User: The target is a ribonuclease from a Chitinophagia bacterium.

Target sequence: MAAAELAYLAGADRIEGTLFGNVVACAVILPEKFNDDIYLQIKDSKKLSFKKRSFLADYIKKNAIAYSIGVVSAQEIDKINILQASIKAMHLALYKVLENTKFNHIIVDGNYFKPIISNDDDIITYECIPKADNTYLNVAAASIVAKDYHDKEILELIENDKDLEKYDLRNNFGYATLKHREAIKMHGIHKLHRKTFATCRNYG

Starting minibinder: QARRFRLSSEEFRRMLARNHPEVEQLFLEFFEAHGLDDALDDPKRRRRYYRAFLKYLEAAASGKIPLDFEDLVEIIKRAAKR

Predicted complex (target, then binder):
């Protein structure tokens, strides 16, 4: 158990399912031991309130060995599709982690990924695990940080662009709720909507 | 060029295991075909590119990753930025 014990395991996840805005991904490396029991709350990211998610995101950022966020715009999503944009966002996050922290394996939420290369020219191995955020703490942490970043970014966009008030984004955070879809039908899409998505395609 | 890399995986494994001169020739032809040949002017960068090329093909031949030439180009370009 000598030199191999220095090899870290990264977890990656993303928020990709909205009609509006960026794909946001996060890559996280967690320590083997935490100084408290707060990490036990990380396992159920989808059911967290905005306030609790923000608290846990801050906890993760303070206690992670490394983390980074990758972002791909709605315009780029329209060019390369959501699958490739999500992989690109995760790659951006993982390559940012690699700038200061080595890892040799990645757990990725989902069914599909593409390899990355280490600074030593080794192909970093990975496993795609559907619903990995239910099983792997690092993936759950990545999901929490990504969702926290995404939702706060939506709120900032609303504060800086009054034209967005008509899409109910304060409540739906870009997801395809009935009110969001009805607003698109009534007012057309915004430039930050994903024009190639079915709900948006005929209104832009 | 894609047809060369779609020869049997046994042929690929044999060429890779021997570090055969044919592998280096495929590397040069791949770079020319994808407009990357100007990146070979620096011997140090050329060695990194060739190493990344070999590492990718080894991973693909062993079944760790699928063989995809667009992915290979992106891997090599990433190695070039270092």
């Amino acid at each position: 158990m000598a030199a191999a014990e220095l090899a870290y395991l990264a977890g990656a996840d993303r928020i990709e399912g909205t009609l509006f805005g960026n794909v946001v991904a996060c890559a996280v490396i967690l320590p083997e031991k935490f100084n408290d029991d707060i990490y036990l709350q990380i396992k159920d990211s989808k059911k967290l309130s905005f306030k609790k998610r923000s608290f846990l995101a801050d906890y993760i950022k303070k206690n992670a060995i490394a983390y980074s966020i990758g972002v791909v715009s709605a315009q780029e999503i329209d060019k390369i599709n959501i699958l490739q944009a999500s992989i690109k966002a995760m790659h951006l996050a993982l390559y940012k982690v690699l700038e200061n922290t080595k890892f040799n394996h990645i757990i990725v939420d989902g069914n599909y990924f593409k390899p990355i290369i280490s600074n030593d020219d080794d192909i970093i191995t990975y496993e795609c695990i559907p619903k990995a955020d239910n099983t792997y703490l690092n993936v759950a942490a990545a999901s929490i940080v990504a969702k926290d970043y995404h939702d706060k970014e939506i709120l900032e966009l609303i504060e800086n662009d009054k034209d967005l008030e008509k899409y109910d984004l304060r409540n739906n955070f870009g997801y395809a709720t009935l009110k969001h879809r009805e607003a698109i039908k009534m007012h057309g899409i915004h430039k930050l909507h994903r024009k190639t998505f079915a709900t948006c395609r005929n209104y832009g | 060029q894609a047809r060369r890399f779609r020869l049997s995986s046994e042929e690929f494994r044999r060429m890779l295991a021997r570090n055969h001169p044919e592998v280096e020739q495929l590397f040069l032809e791949f770079f020319e075909a994808h407009g990357l040949d100007d990146a070979l002017d620096d011997p140090k960068r050329r060695r990194r590119y060739y190493r990344a090329f070999l590492k990718y093909l080894e991973a693909a031949a062993s079944g760790k990753i699928p063989l995809d030439f667009e992915d290979l180009v992106e891997i090599i370009k990433r190695a070039a930025k270092r």

Advisor: All structures and binding effects here are computed predictions, not measurements.

User: The first mutant changes D to W at position 71, in binder helix 5. D71 forms a salt bridge with target K114. Does predicted binding improve, suffer or hold?

Advisor: It is expected to hold, so the starting design remains the template. W71 packs against target H91, K114 and P115 and hydrogen-bonds to the P115 backbone, perhaps offsetting the lost bridge.

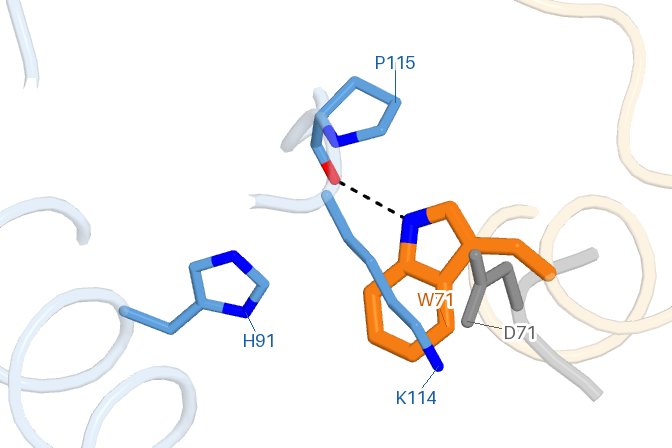
D to W at position 71 near target H91, K114 and P115, with old side chains gray, new ones orange and target residues blue. Here and below, any dashes link polar atoms that lie close in one sampled model; the discussion ignores those that don't recur across predictions.

User: In helix 4, K55 bridges to target D122 and A59 touches target I123. What follows from K to L at position 55 with A to G at position 59?

Advisor: Predicted binding weakens, and the template stays. The mutant cannot be placed reliably. Losing the charge pair or loosening the helix with glycine could be responsible.

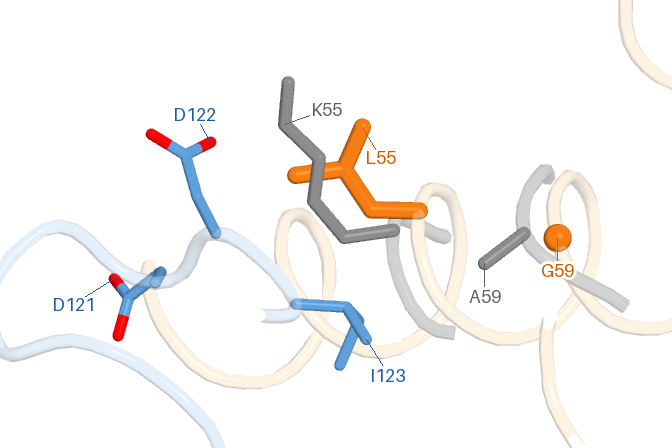
K to L at position 55 and A to G at position 59, overlaid on the earlier pose, near target D122 and I123.

User: A52, in helix 4, grazes target I117. Does predicted binding drop with A to V at position 52?

Advisor: No, it climbs sharply in the prediction, and this becomes the template. V52 contacts target I117 and D121, its two extra methyl groups probably filling a gap.

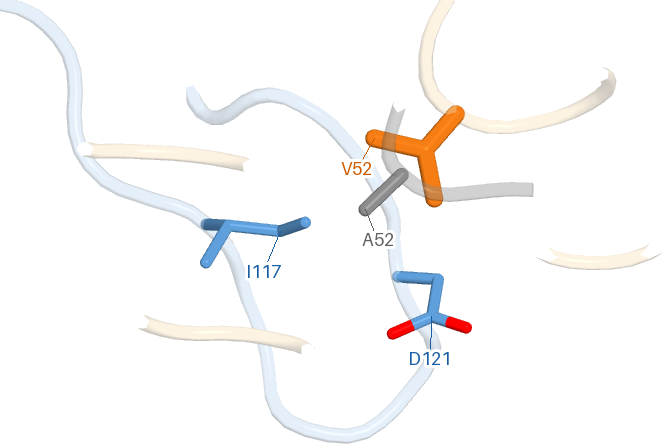
A to V at position 52, near target I117 and D121.

User: Y56 in helix 4 rests on target I123, and E74 in helix 5 pairs with target K114. Estimate the effect of Y to Q at position 56 with E to K at position 74.

Advisor: The pair is predicted to impair binding severely, so neither change is kept. No dependable pose emerges. Lost aromatic packing and repulsion from K114 are both plausible causes.

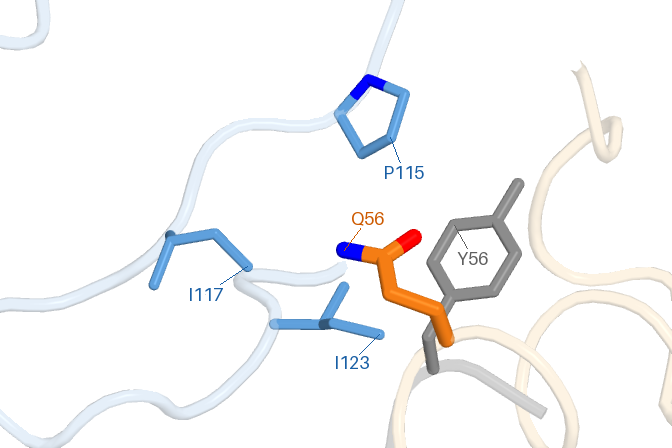
Y to Q at position 56, near target P115, I117 and I123.

User: What does E to D at position 74 do to binding, given E74's bridge to target K114?

Advisor: Predicted binding is essentially unchanged, and the template stays. The shorter acid still reaches K114.

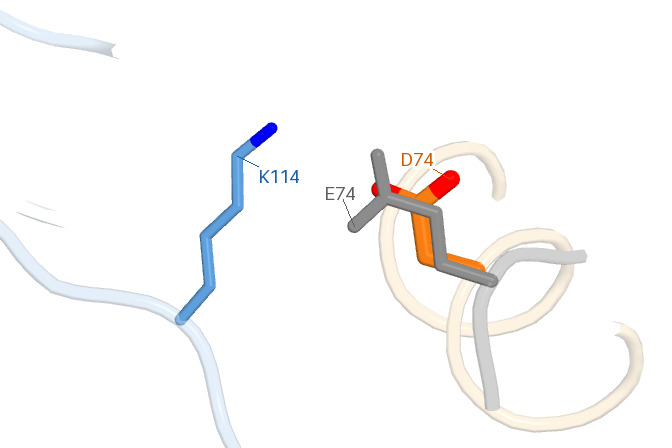
E to D at position 74, near target K114.

User: K55 pairs with target D122. Judge K to E at position 55: does modelled binding drop?

Advisor: Yes, it is predicted to drop, so K55 stays. E55 touches target D122 and I123 and hydrogen-bonds to the I123 backbone, but placing two negative charges together probably outweighs that.

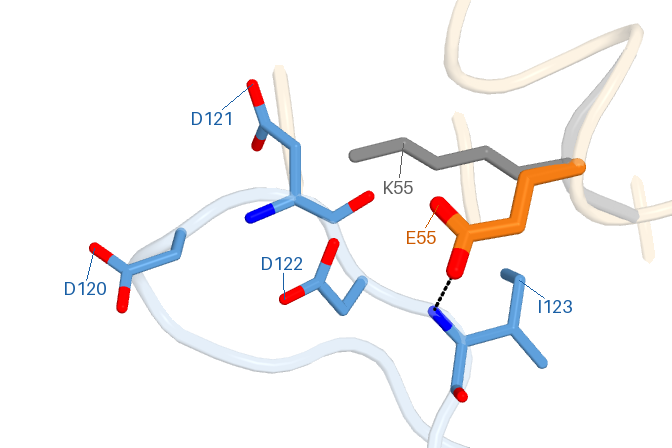
K to E at position 55, near target D122 and I123.

User: In helix 5, I75 contacts target I116, I117 and I123, and R78 contacts target Y95 and I117. How do you rate I to Y at position 75 with R to L at position 78?

Advisor: The pair is expected to impair binding and is discarded. Y75 lies against target P115, I123 and I124, hydrogen-bonding to the I124 backbone, while L78 trades Y95 for I116. Binder V52 loses target D121, and other contacts shift, suggesting that the new shapes displace the binder.

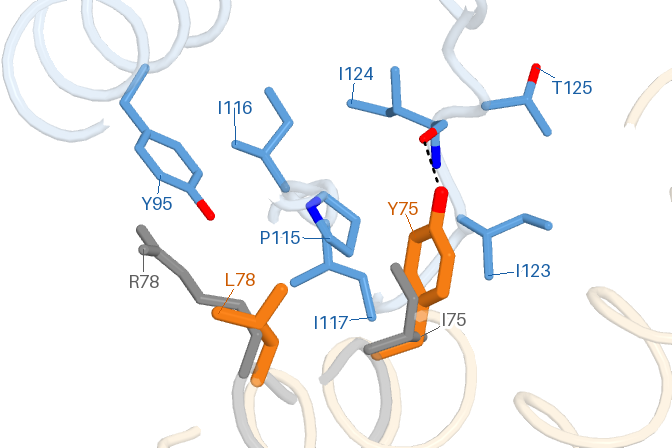
I to Y at position 75 and R to L at position 78, with the old binder overlaid on the new pose, near target Y95, I117 and I124.

User: The binder's terminal R82 bridges to target D121 and hydrogen-bonds to the S118 and N119 backbone, while K55 pairs with D122. What follows from K to R at position 55 with R to A at position 82?

Advisor: Little change is predicted, so the template stays. R55 keeps the bridge, packs against target D121 and adds hydrogen bonds to the D120 and D121 backbone. A82 makes no lasting contact, so a gain and a loss may cancel.

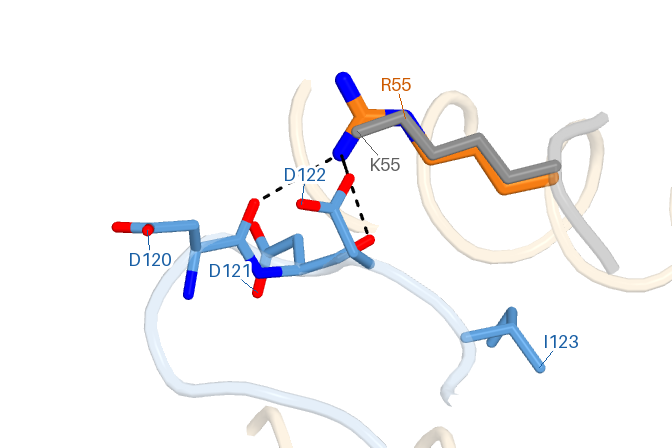
K to R at position 55, near target D120, D121 and D122.

User: I75 and R78 both touch target I117, along with its hydrophobic neighbors. Does computed binding drop with I to L at position 75 and R to V at position 78?

Advisor: No, predicted binding climbs, and both changes enter the template. L75 covers target P115, I116 and I117, and V78 keeps Y95 and I117. Binder R82 exchanges its D121 bridge for hydrogen bonds to the I117 backbone and N119. Compact aliphatic side chains seem to suit this patch, though neither change can be credited alone.

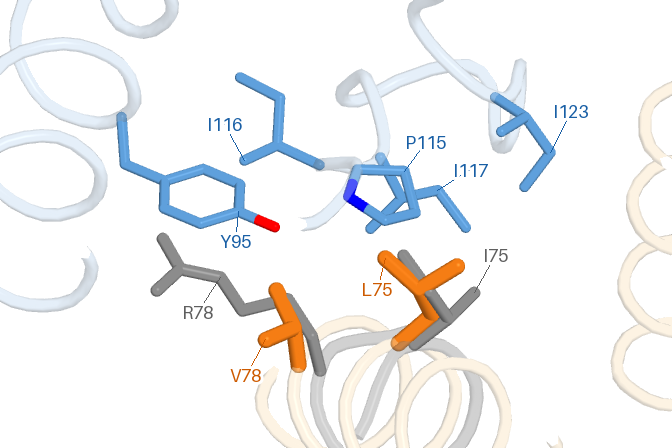
I to L at position 75 and R to V at position 78, near target Y95, P115, I116 and I117.

User: D71 now touches target K114 and P115, and R82 hydrogen-bonds to target I117, S118 and N119. Estimate the effect of D to E at position 71 with R to H at position 82.

Advisor: Modelled binding suffers, and the template stays. E71 retains only K114 and H82 only N119. Histidine may be too short for arginine's backbone hydrogen bonds, but either change could matter.

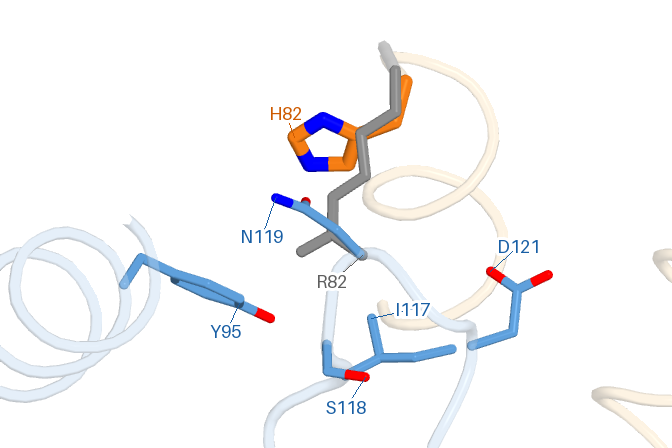
R to H at position 82, near target I117, S118 and N119.

User: E74 has no consistent target contact in this template. What does E to L at position 74 do?

Advisor: Predicted binding stays about level, so E74 remains. L74 only brushes target K114, suggesting a peripheral position.

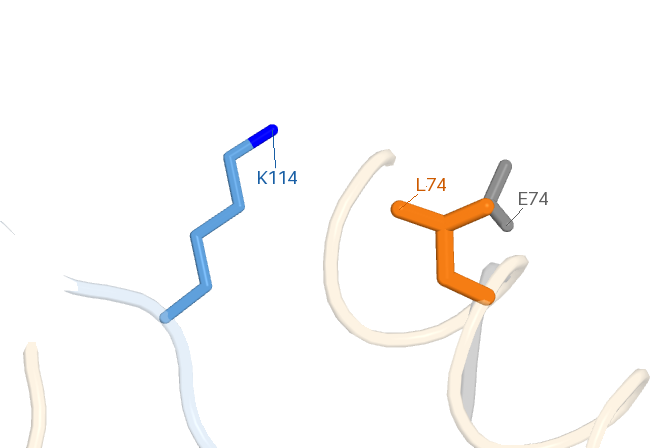
E to L at position 74, near target K114.

User: K55 bridges to target D122, and D71 touches target K114 and P115. Does predicted binding drop with K to F at position 55 and D to V at position 71?

Advisor: Yes, steeply in the prediction, and both are discarded. F55 lies against target D121 and D122 without a salt bridge, V71 keeps the same neighbors, and binder R82 loses target N119. An uncharged ring probably suits these acids poorly, though valine may contribute.

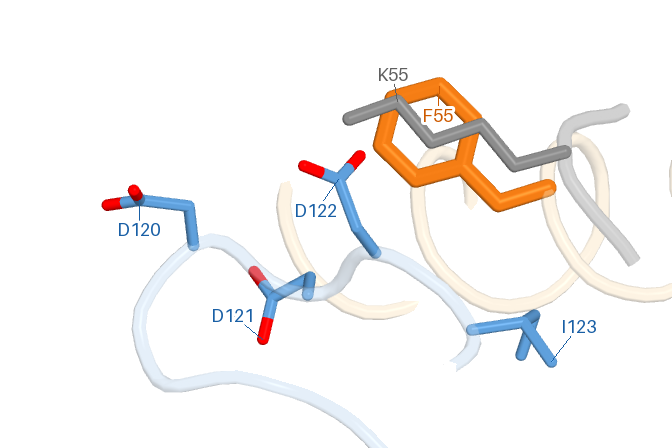
K to F at position 55, near target D121 and D122.

User: A79, in helix 5, skims target I117 and D121, while K55 pairs with D122. How do you rate K to R at position 55 with A to V at position 79?

Advisor: The pair is predicted to improve binding, and this mutant becomes the template. R55 again adds backbone hydrogen bonds to its bridge, and V79 packs against target I117. Binder E74 and R82 regain bridges to target K114 and D121, respectively, though R82 releases N119. Both the added bonds and the fuller packing could help.

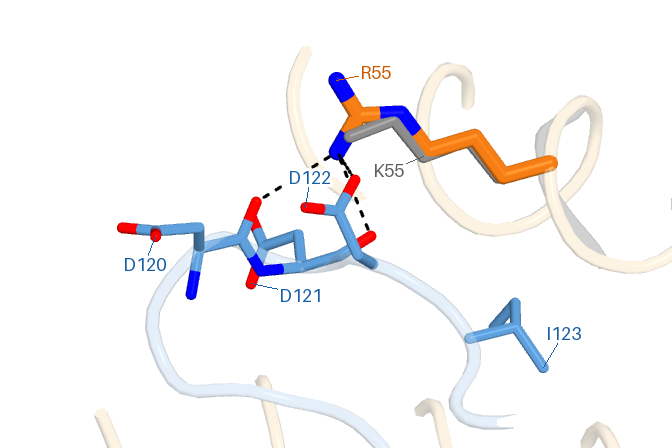
K to R at position 55, near target D120, D121 and D122.

User: R55 engages target D120 to D122, and R82 engages target I117, S118 and D121. What follows from R to F at position 55 with R to L at position 82?

Advisor: Predicted binding becomes much weaker, so both arginines stay. F55 merely grazes target D121 and I123, and L82 finds no stable partner. Removing two positive charges and their hydrogen bonds from this acidic loop is the probable cause.

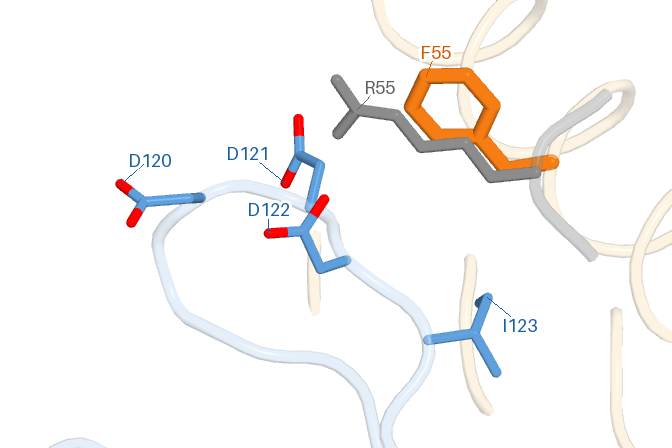
R to F at position 55, near target D121, D122 and I123.

User: I65, in the loop between binder helices 4 and 5, rests on target T125 and Y126. Does modelled binding drop with I to L at position 65?

Advisor: No, it is expected to hold steady, and the template stays. L65 adds target P115 and I123, while binder P66 loses Y126, possibly an even trade.

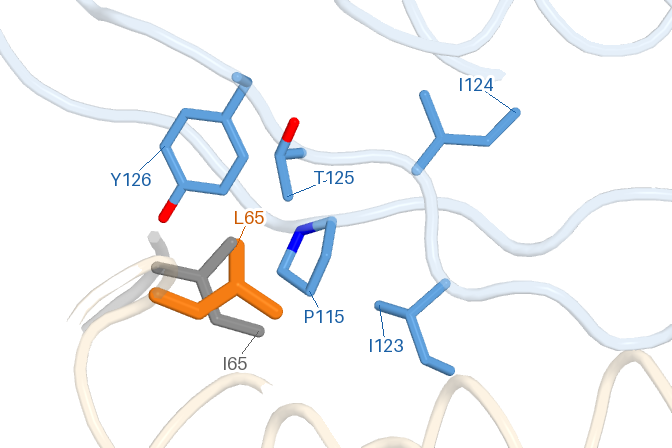
I to L at position 65, near target P115, I123, T125 and Y126.

User: R55 holds target D122 and the D120 and D121 backbone. Estimate the effect of R to I at position 55.

Advisor: It is predicted to impair binding, so R55 stays. I55 only brushes target D121, D122 and I123. This single change supports a need for arginine's charge and hydrogen bonds over hydrophobic bulk.

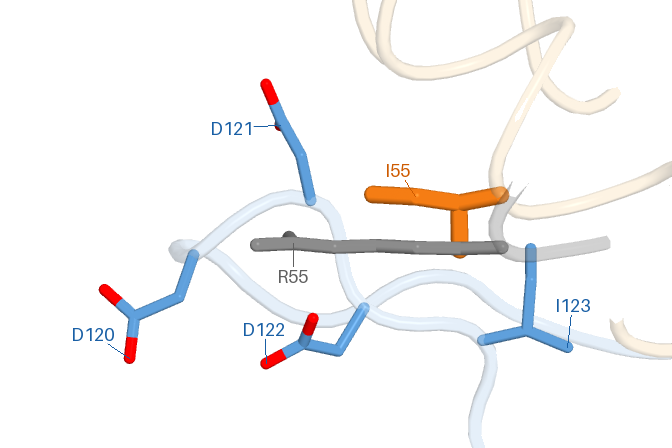
R to I at position 55, near target D121, D122 and I123.

User: V52 sits against target I117 and D121. What does V to L at position 52 do?

Advisor: Predicted binding weakens, so V52 stays. L52 keeps I117 but loses D121, and binder R51 loses its bridge to D121. With alanine also inferior, the space appears to be valine-sized.

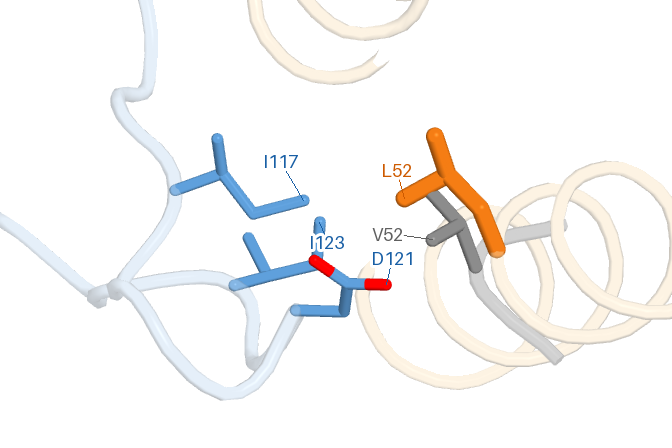
V to L at position 52, near target I117 and D121.

User: Which design is best overall, and what does this target want?

Advisor: The best is the current template, carrying V52, R55, L75, V78 and V79. It has a confidently modelled interface and is predicted to bind far better than the starting design.

Final sequence: QARRFRLSSEEFRRMLARNHPEVEQLFLEFFEAHGLDDALDDPKRRRRYYRVFLRYLEAAASGKIPLDFEDLVELIKVVAKR

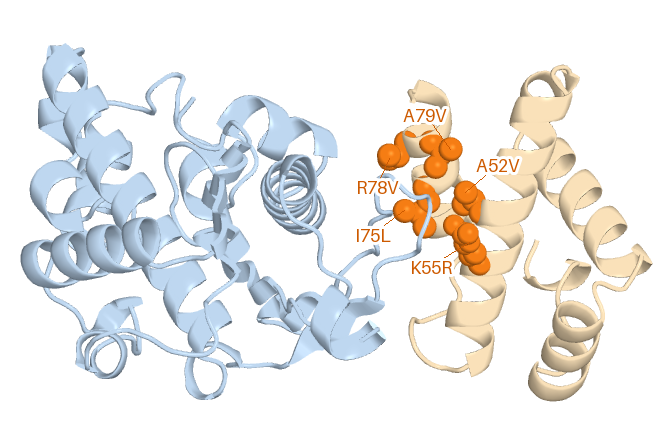
The final complex, with the target pale blue, the binder pale orange and side chains that differ from the start as orange spheres.

The predictions favor close hydrophobic packing around target I117, from valines at binder positions 52, 78 and 79 and leucine at 75. Binder Y56 covers target I123, and isoleucine or leucine at 65 covers T125 and Y126.

They also favor positive charge facing the target's acidic D120 to D122 stretch. Binder R55 bridges to D122, while R48, R51 and R82 bridge to D121. Near target K114, there is more freedom: position 71 tolerates tryptophan, and 74 tolerates aspartate or leucine.

The predictions argue against acidic or hydrophobic residues at 55 and leucine at 52. They also caution against Q56 with K74, Y75 with L78, and E71 with H82, though these appear only as pairs.